A phenylalanine on a short helix, between a proline-rich loop and a strand, is the most distinctive residue of this site on the HicB-like antitoxin domain-containing protein from Secundilactobacillus. The binder was an antibody Fv. All structures were predicted, and each effect came from comparing computed interfaces, with nothing measured.

Target: MQRVVYPAIFDPTAVINHIQVTVPDVPSVKVLGTNNADAVSKASDAIGKALAKTTEVPVPSAPFELTVEAGQSINFIVLDLDEYRESAN

Starting Fv: VH: EVQLQQSGAELARPGASVKLSCKASGYTSTKQFMQWVKQRPGQGLEWIGAIKPSTGLTRYIQNFKGKATLTADKSSSTAYMQLSSLASEDSAVYYCARFDPDYFAMAMVYWGQGTSVTVSS VL: DIVMTQSPASLSMAIGEKVTIRCITSTDVQGILNWYQQKPGEPPKLLISEFGERAPGVPSRFSSSGYGTDFVFTIENMLSEDVADYYCLQHGSVPLTFGGGTKLEIK

Structure prediction before any mutation:
């Protein structure tokens, strides 16, 4: 089990009726969720898929390294990267 | 192994300034934040702020804006905290602390030994 | 700023007893809450990192549970060496904030 944790910026103001999620340490990840749970699930899946083929993963940023605009929040996405590497077989 | 060595105890008069140092040695990186924590005698821990030595980026808790100034010299792996306009409530032990980039970025794994600052009239 | 309410402020326990310390945050910090131990004259020592992960070398009698706003730190089978002050710290939001601390003593 390889547990990874990344901060993600949740923006409910970017797209009407959606929560936009970006992950500064994994810039290719940008997803839209219809609620918090959906946004977390989609972000986790996108991170897992983006990192599945890598042996070294990005070091997560600390919260104070991030610039968060009014209305945005930071949520921490935890996932088991091995689940994505196993399905990639 | 990372070690954080802090400067020695300071005695100061009210209204003066002191500059504390924290030198990192061993396996370290200037891309990691150095954090500072205050502890008054018999009291709890209070986060002051952090500095990223590679960029000079700083973050402060509101109470310490104007009181503490964080700087760093990446060539010597040393972070500094200047405390200005000293008053009795500034008498405390001050710690520097750092994340471990190979372990957790969200926990202070390495701590200095602390520097005592005493403000007396 | 996130207000941290740590309880109890002091606790006396006999060797072998279970120690329970609680930390309540004013807003959701998810799993980004740490626990530190501090003995007199020493700097704090990390025991539990984010999501309840035990730091390397920390005995299994130390654990933490919780998510969001309500966290519990536990010492199973207290030993004399566990006499110390204990602090929770949230790192889910800047500025970082510590709980008020718990002084743990032997009964």

Numbering runs sequentially along each chain. Antibody residues are marked heavy or light, and unmarked residues are the target's. The starting design, which served as the current lead, could not be placed reliably on the target, so its residues had no dependable contacts.

The first step was heavy Gln32→Leu in CDR-H1. Predicted binding was reduced. Trading an amide for a hydrophobic side chain left the Fv unplaced, with no contacts to explain the loss.

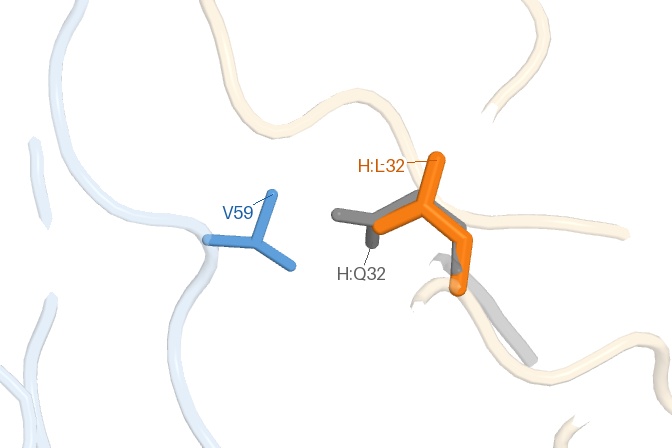
Heavy Gln32→Leu near Val59, with the old binder laid onto the new pose, the old side chain gray, the new one orange and target residues blue. The close-ups each come from a single predicted structure, whose polar contacts are dashed; the description keeps to bonds found in a majority of the models.

Heavy Phe33→Pro in CDR-H1 was paired with heavy Ala105→Glu in CDR-H3. The modelled interface deteriorated and remained uncertain. Losing an aromatic ring or adding a charge might each have been costly, but the two could not be separated.

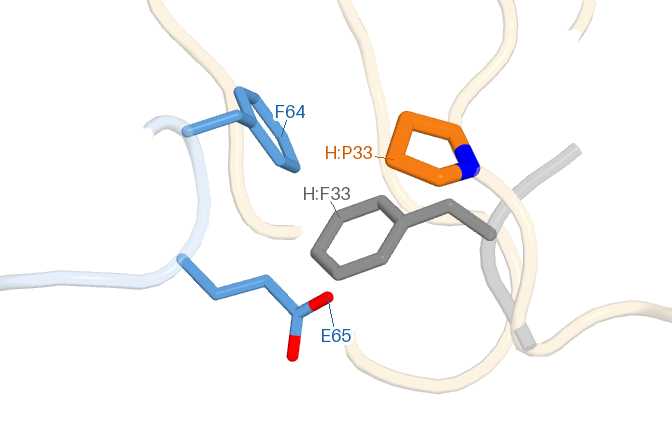
Heavy Phe33→Pro near Phe64 and Glu65.

Light Val94→Tyr put a large aromatic side chain into CDR-L3. Predicted binding was reduced, and the ring found no dependable partner.

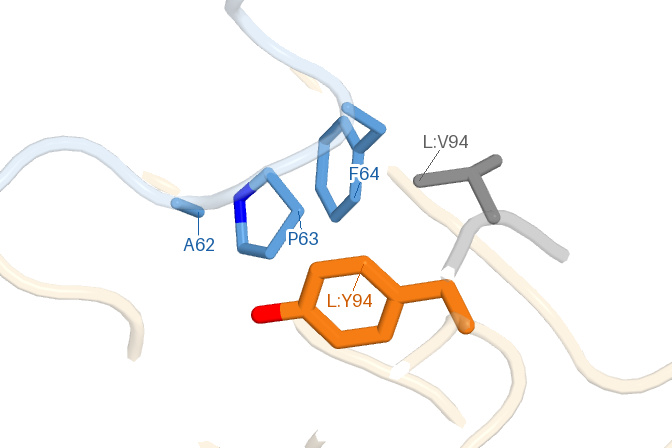
Light Val94→Tyr near Ala62, Pro63 and Phe64.

The next step combined heavy Arg59→Pro in CDR-H2 with light Gly92→Asn in CDR-L3. The modelled interface deteriorated. Both mutations restricted backbone freedom, though without a settled pose neither could be blamed.

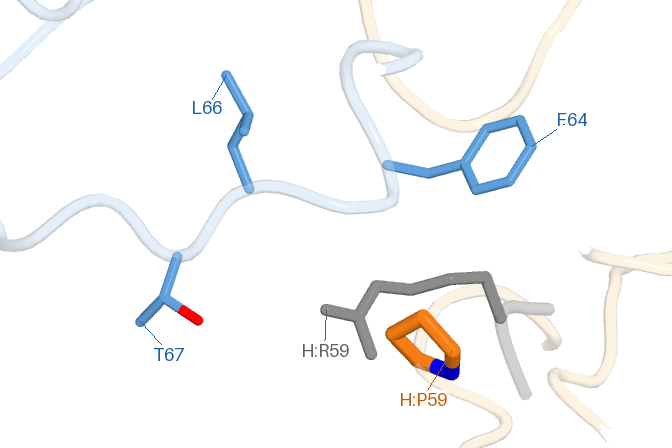
Heavy Arg59→Pro near Phe64, Leu66 and Thr67.

Light Gln30→Pro in CDR-L1 came with light Val94→Ile. Predicted binding was reduced for the pair, which removed a hydrogen-bonding side chain and enlarged a hydrophobic one. The docking stayed unresolved.

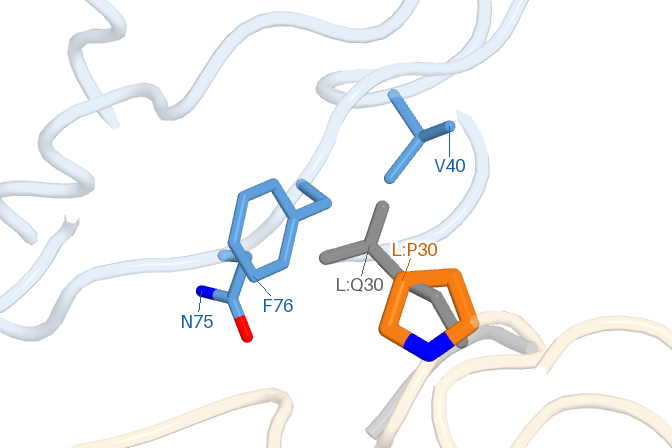
Light Gln30→Pro near Val40, Asn75 and Phe76, with the old binder laid onto the new pose.

Light Gln30→Ile was tried alone. The modelled interface deteriorated. Isoleucine, like proline, lacked the glutamine's amide, but no reliable contacts showed whether that mattered.

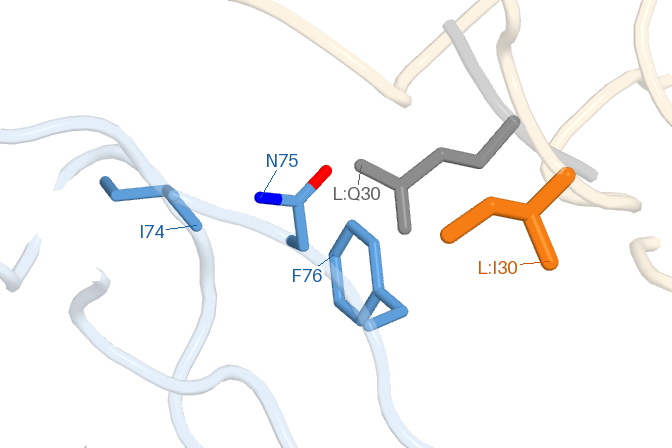
Light Gln30→Ile near Ile74, Asn75 and Phe76.

Heavy Arg59→Lys kept the positive charge while giving up the flat guanidinium group. Predicted binding was reduced, for reasons the uncertain placement did not reveal.

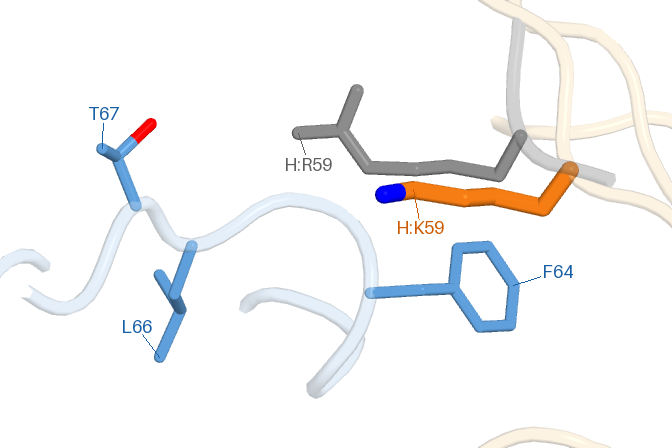
Heavy Arg59→Lys near Phe64, Leu66 and Thr67.

Heavy Ala105→Thr added a branch and a hydroxyl to CDR-H3. The modelled interface deteriorated, and the Fv still had no clear seat on the target.

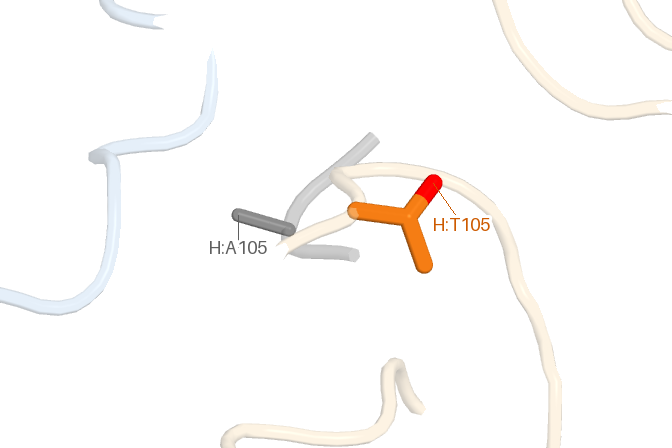
Heavy Ala105→Thr, with the old binder laid onto the new pose and no target residue close enough to draw.

At the base of CDR-H3, heavy Phe99→Leu exchanged a ring for a smaller aliphatic group. Predicted binding was reduced, and no trustworthy orientation emerged.

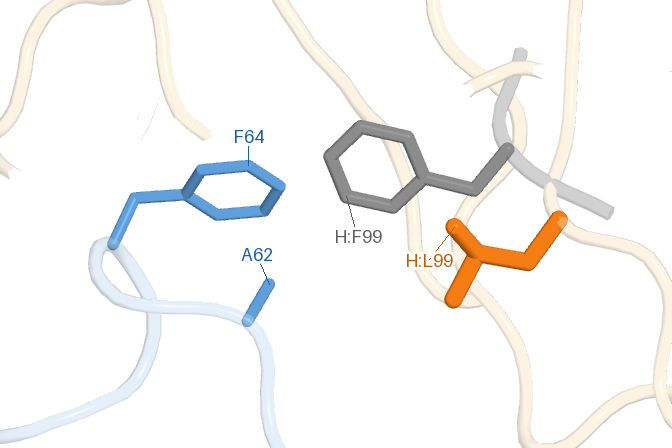
Heavy Phe99→Leu near Ala62 and Phe64.

Light Gly92→Asp placed a negative charge in CDR-L3. The modelled interface deteriorated. Both substitutions of this glycine had now appeared in weaker designs, but neither gave interpretable contacts, and the starting design remained the current lead.

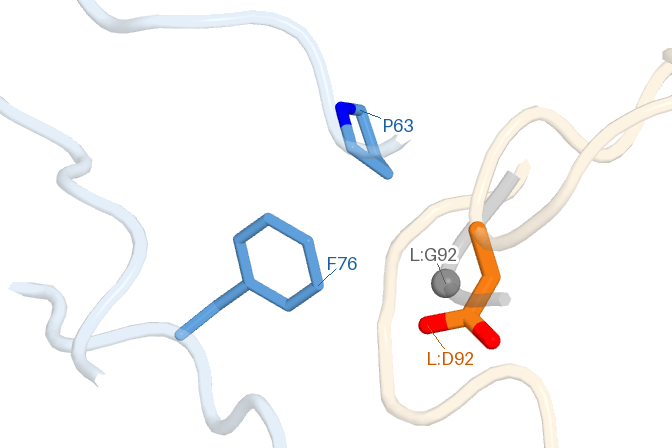
Light Gly92→Asp near Pro63 and Phe76.

Heavy Phe99→Asn and heavy Asp102→Tyr were made together in CDR-H3, where neither original residue had an assignable partner. The modelled interface improved greatly, and this design became the current lead. The Fv now had a defined position, with heavy Tyr102 lying against Gln2, Val4 and Val57 and heavy Asn99 only grazing Val59. An aromatic ring plausibly suited that largely nonpolar patch better than a carboxylate, which is costly to strip of water. The asparagine might have helped by reshaping the loop, however, and neither mutation was tested alone.

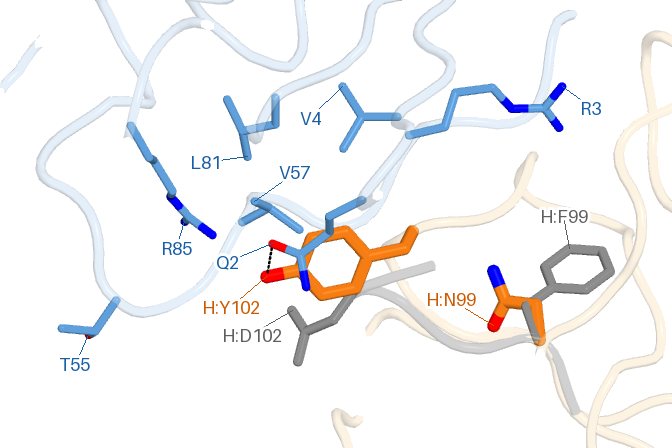
Heavy Asp102→Tyr and heavy Phe99→Asn, with Gln2, Arg3, Val4, Thr55, Val57, Leu81 and Arg85 drawn and the old binder laid onto the new pose.

On this background, heavy Gln32→Leu was tried with light Leu96→Pro in CDR-L3. The glutamine had rested on Val59, while the light-chain leucine had no consistent target contact. Predicted binding was improved, and both mutations entered the current lead. Heavy Leu32 still met Val59, and light Pro96 made no lasting contact. Elsewhere, heavy Phe104 reached Pro60, and light Gln30 formed hydrogen bonds to the backbone of Ile74 and Phe76. Heavy Lys52 lost its packing on Glu65, as did heavy Ala105 on Ser61.

Leucine may have matched the valine better once the Fv was docked, or the proline may have adjusted how the chains sat. Since the same leucine had reduced predicted binding in the starting design, any benefit from it depended on context.

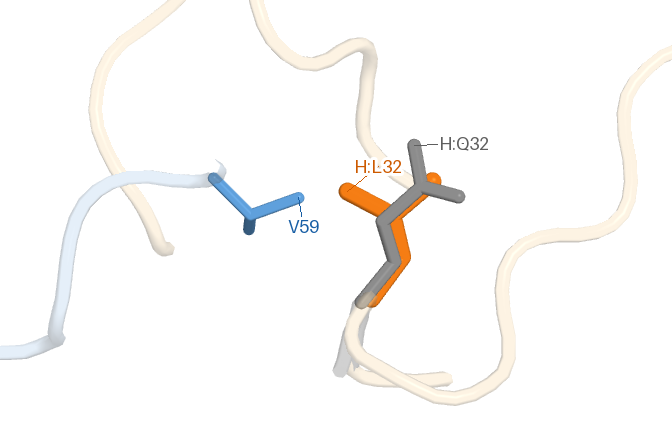
Heavy Gln32→Leu near Val59.

Heavy Lys31→His and heavy Leu32→Asn changed two CDR-H1 neighbours that both leaned on Val59. The modelled interface deteriorated, and the pair was dropped. Both replacements still touched Val59, so the contacts alone did not explain the result. Histidine and asparagine perhaps offered the valine less nonpolar surface than leucine and the long stem of lysine had.

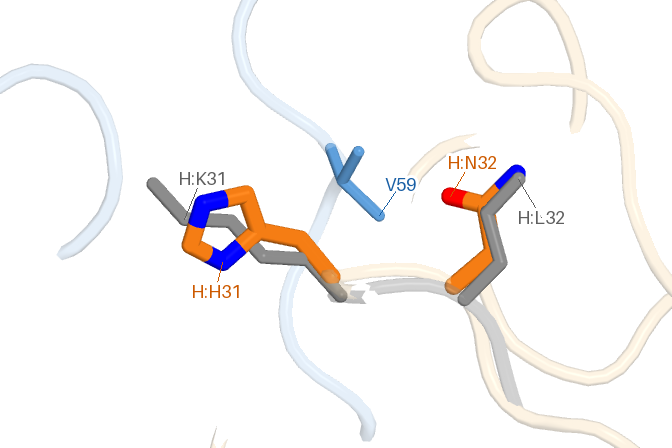
Heavy Lys31→His and heavy Leu32→Asn near Val59.

Light Gln30→Asn shortened a side chain that had packed against Phe76 and hydrogen-bonded to the backbone of Ile74 and Phe76. Predicted binding was reduced, so the glutamine stayed. Asparagine kept both interactions with Phe76 but lost the bond to Ile74, although heavy Lys52 returned to Glu65. With one methylene fewer, the amide probably could not span both backbone sites on the strand.

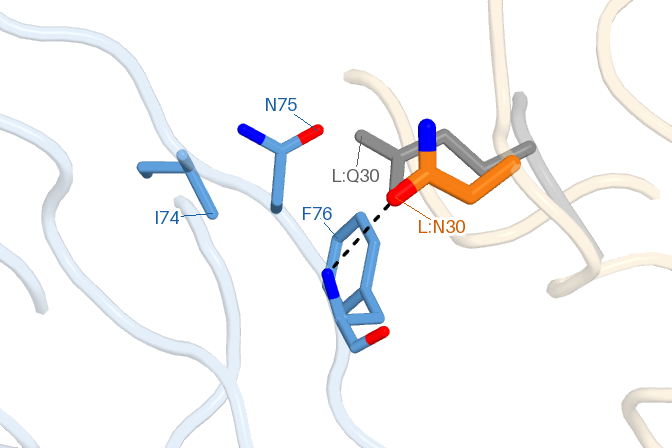
Light Gln30→Asn near Ile74, Asn75 and Phe76.

Heavy Ala105→Ile enlarged a residue that had sat against Ala62. The modelled interface deteriorated sharply, and the current lead was kept. The isoleucine touched Val5 and Phe76 instead, while heavy Trp47 and light Pro96 picked up Phe64. Meanwhile heavy Lys31 left Val59, heavy Leu57 left Phe64, and heavy Tyr102 left Val4. Such scattered changes suggested that the branched side chain did not fit beside the target loop and displaced the Fv. A need for a small residue here was also consistent with the earlier threonine and glutamate results, though those lacked reliable structures.

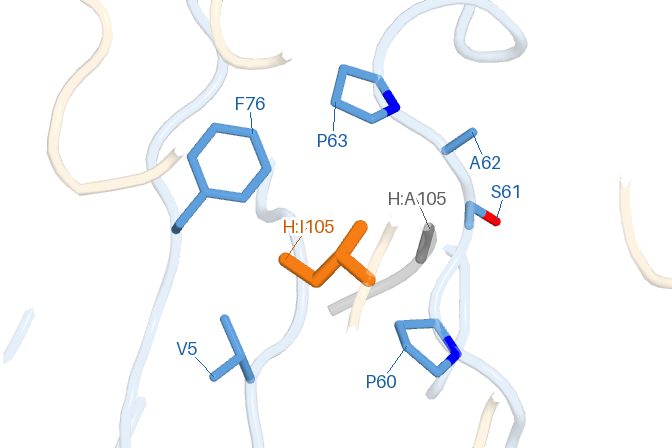
Heavy Ala105→Ile with Val5, Pro60, Ser61, Ala62, Pro63 and Phe76.

Heavy Phe104→Ser removed a CDR-H3 ring that had touched Val5, Pro7, Pro60, Pro63 and Phe76. Predicted binding was improved, and the serine was carried forward. It retained only Val5 and Phe76, and light Gln30 stopped packing on Phe76, but light Glu50 gained Val5 and heavy Lys52 recovered Glu65. The ring may have been too bulky for this hollow, with its removal letting the surrounding loops settle closer.

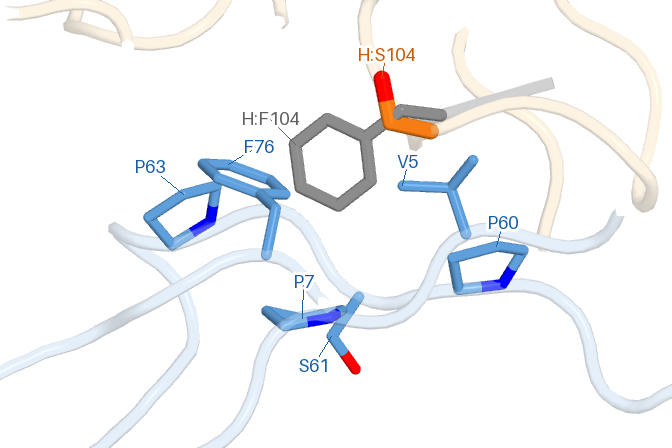
Heavy Phe104→Ser with Val5, Pro7, Pro60, Ser61, Pro63 and Phe76.

That design was the best overall, with a confidently modelled interface and predicted binding greatly improved over the start. It carried heavy Leu32, Asn99, Tyr102 and Ser104, together with light Pro96.

Final Fv: VH: EVQLQQSGAELARPGASVKLSCKASGYTSTKLFMQWVKQRPGQGLEWIGAIKPSTGLTRYIQNFKGKATLTADKSSSTAYMQLSSLASEDSAVYYCARNDPYYSAMAMVYWGQGTSVTVSS VL: DIVMTQSPASLSMAIGEKVTIRCITSTDVQGILNWYQQKPGEPPKLLISEFGERAPGVPSRFSSSGYGTDFVFTIENMLSEDVADYYCLQHGSVPPTFGGGTKLEIK

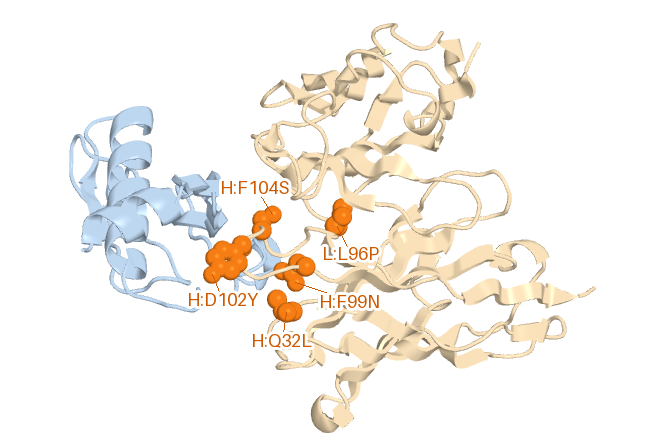
The whole final complex, with the target pale blue, the binder pale orange and side chains that differ from the start as orange spheres.

Taken together, the predictions favored covering the target's nonpolar patches while keeping the middle of CDR-H3 small. They favored tyrosine at heavy 102 against Gln2, Val4 and Val57, obtained only alongside heavy Asn99, and aliphatic surface at heavy 31 and 32, next to heavy Pro101, over Val59. Serine suited heavy 104 by Val5 and Phe76, and alanine suited heavy 105 by Ser61 and Ala62. Light 30 was best served by an amide long enough to reach the backbone of both Ile74 and Phe76.

The rest of the modelled interface rested on unchanged residues, whose individual worth was less certain. Heavy Phe33, Leu57, Arg59 and Met106 surrounded Phe64 together with light Val94. Light Ile32 and Phe51 covered Phe76, with the latter extending to Val5 and Val78. Salt bridges joined heavy Lys52 to Glu65 and light Glu53 to Arg3. The predictions argued against bulk at heavy 104 and 105, a shorter amide at light 30, and the polar histidine and asparagine pair over Val59.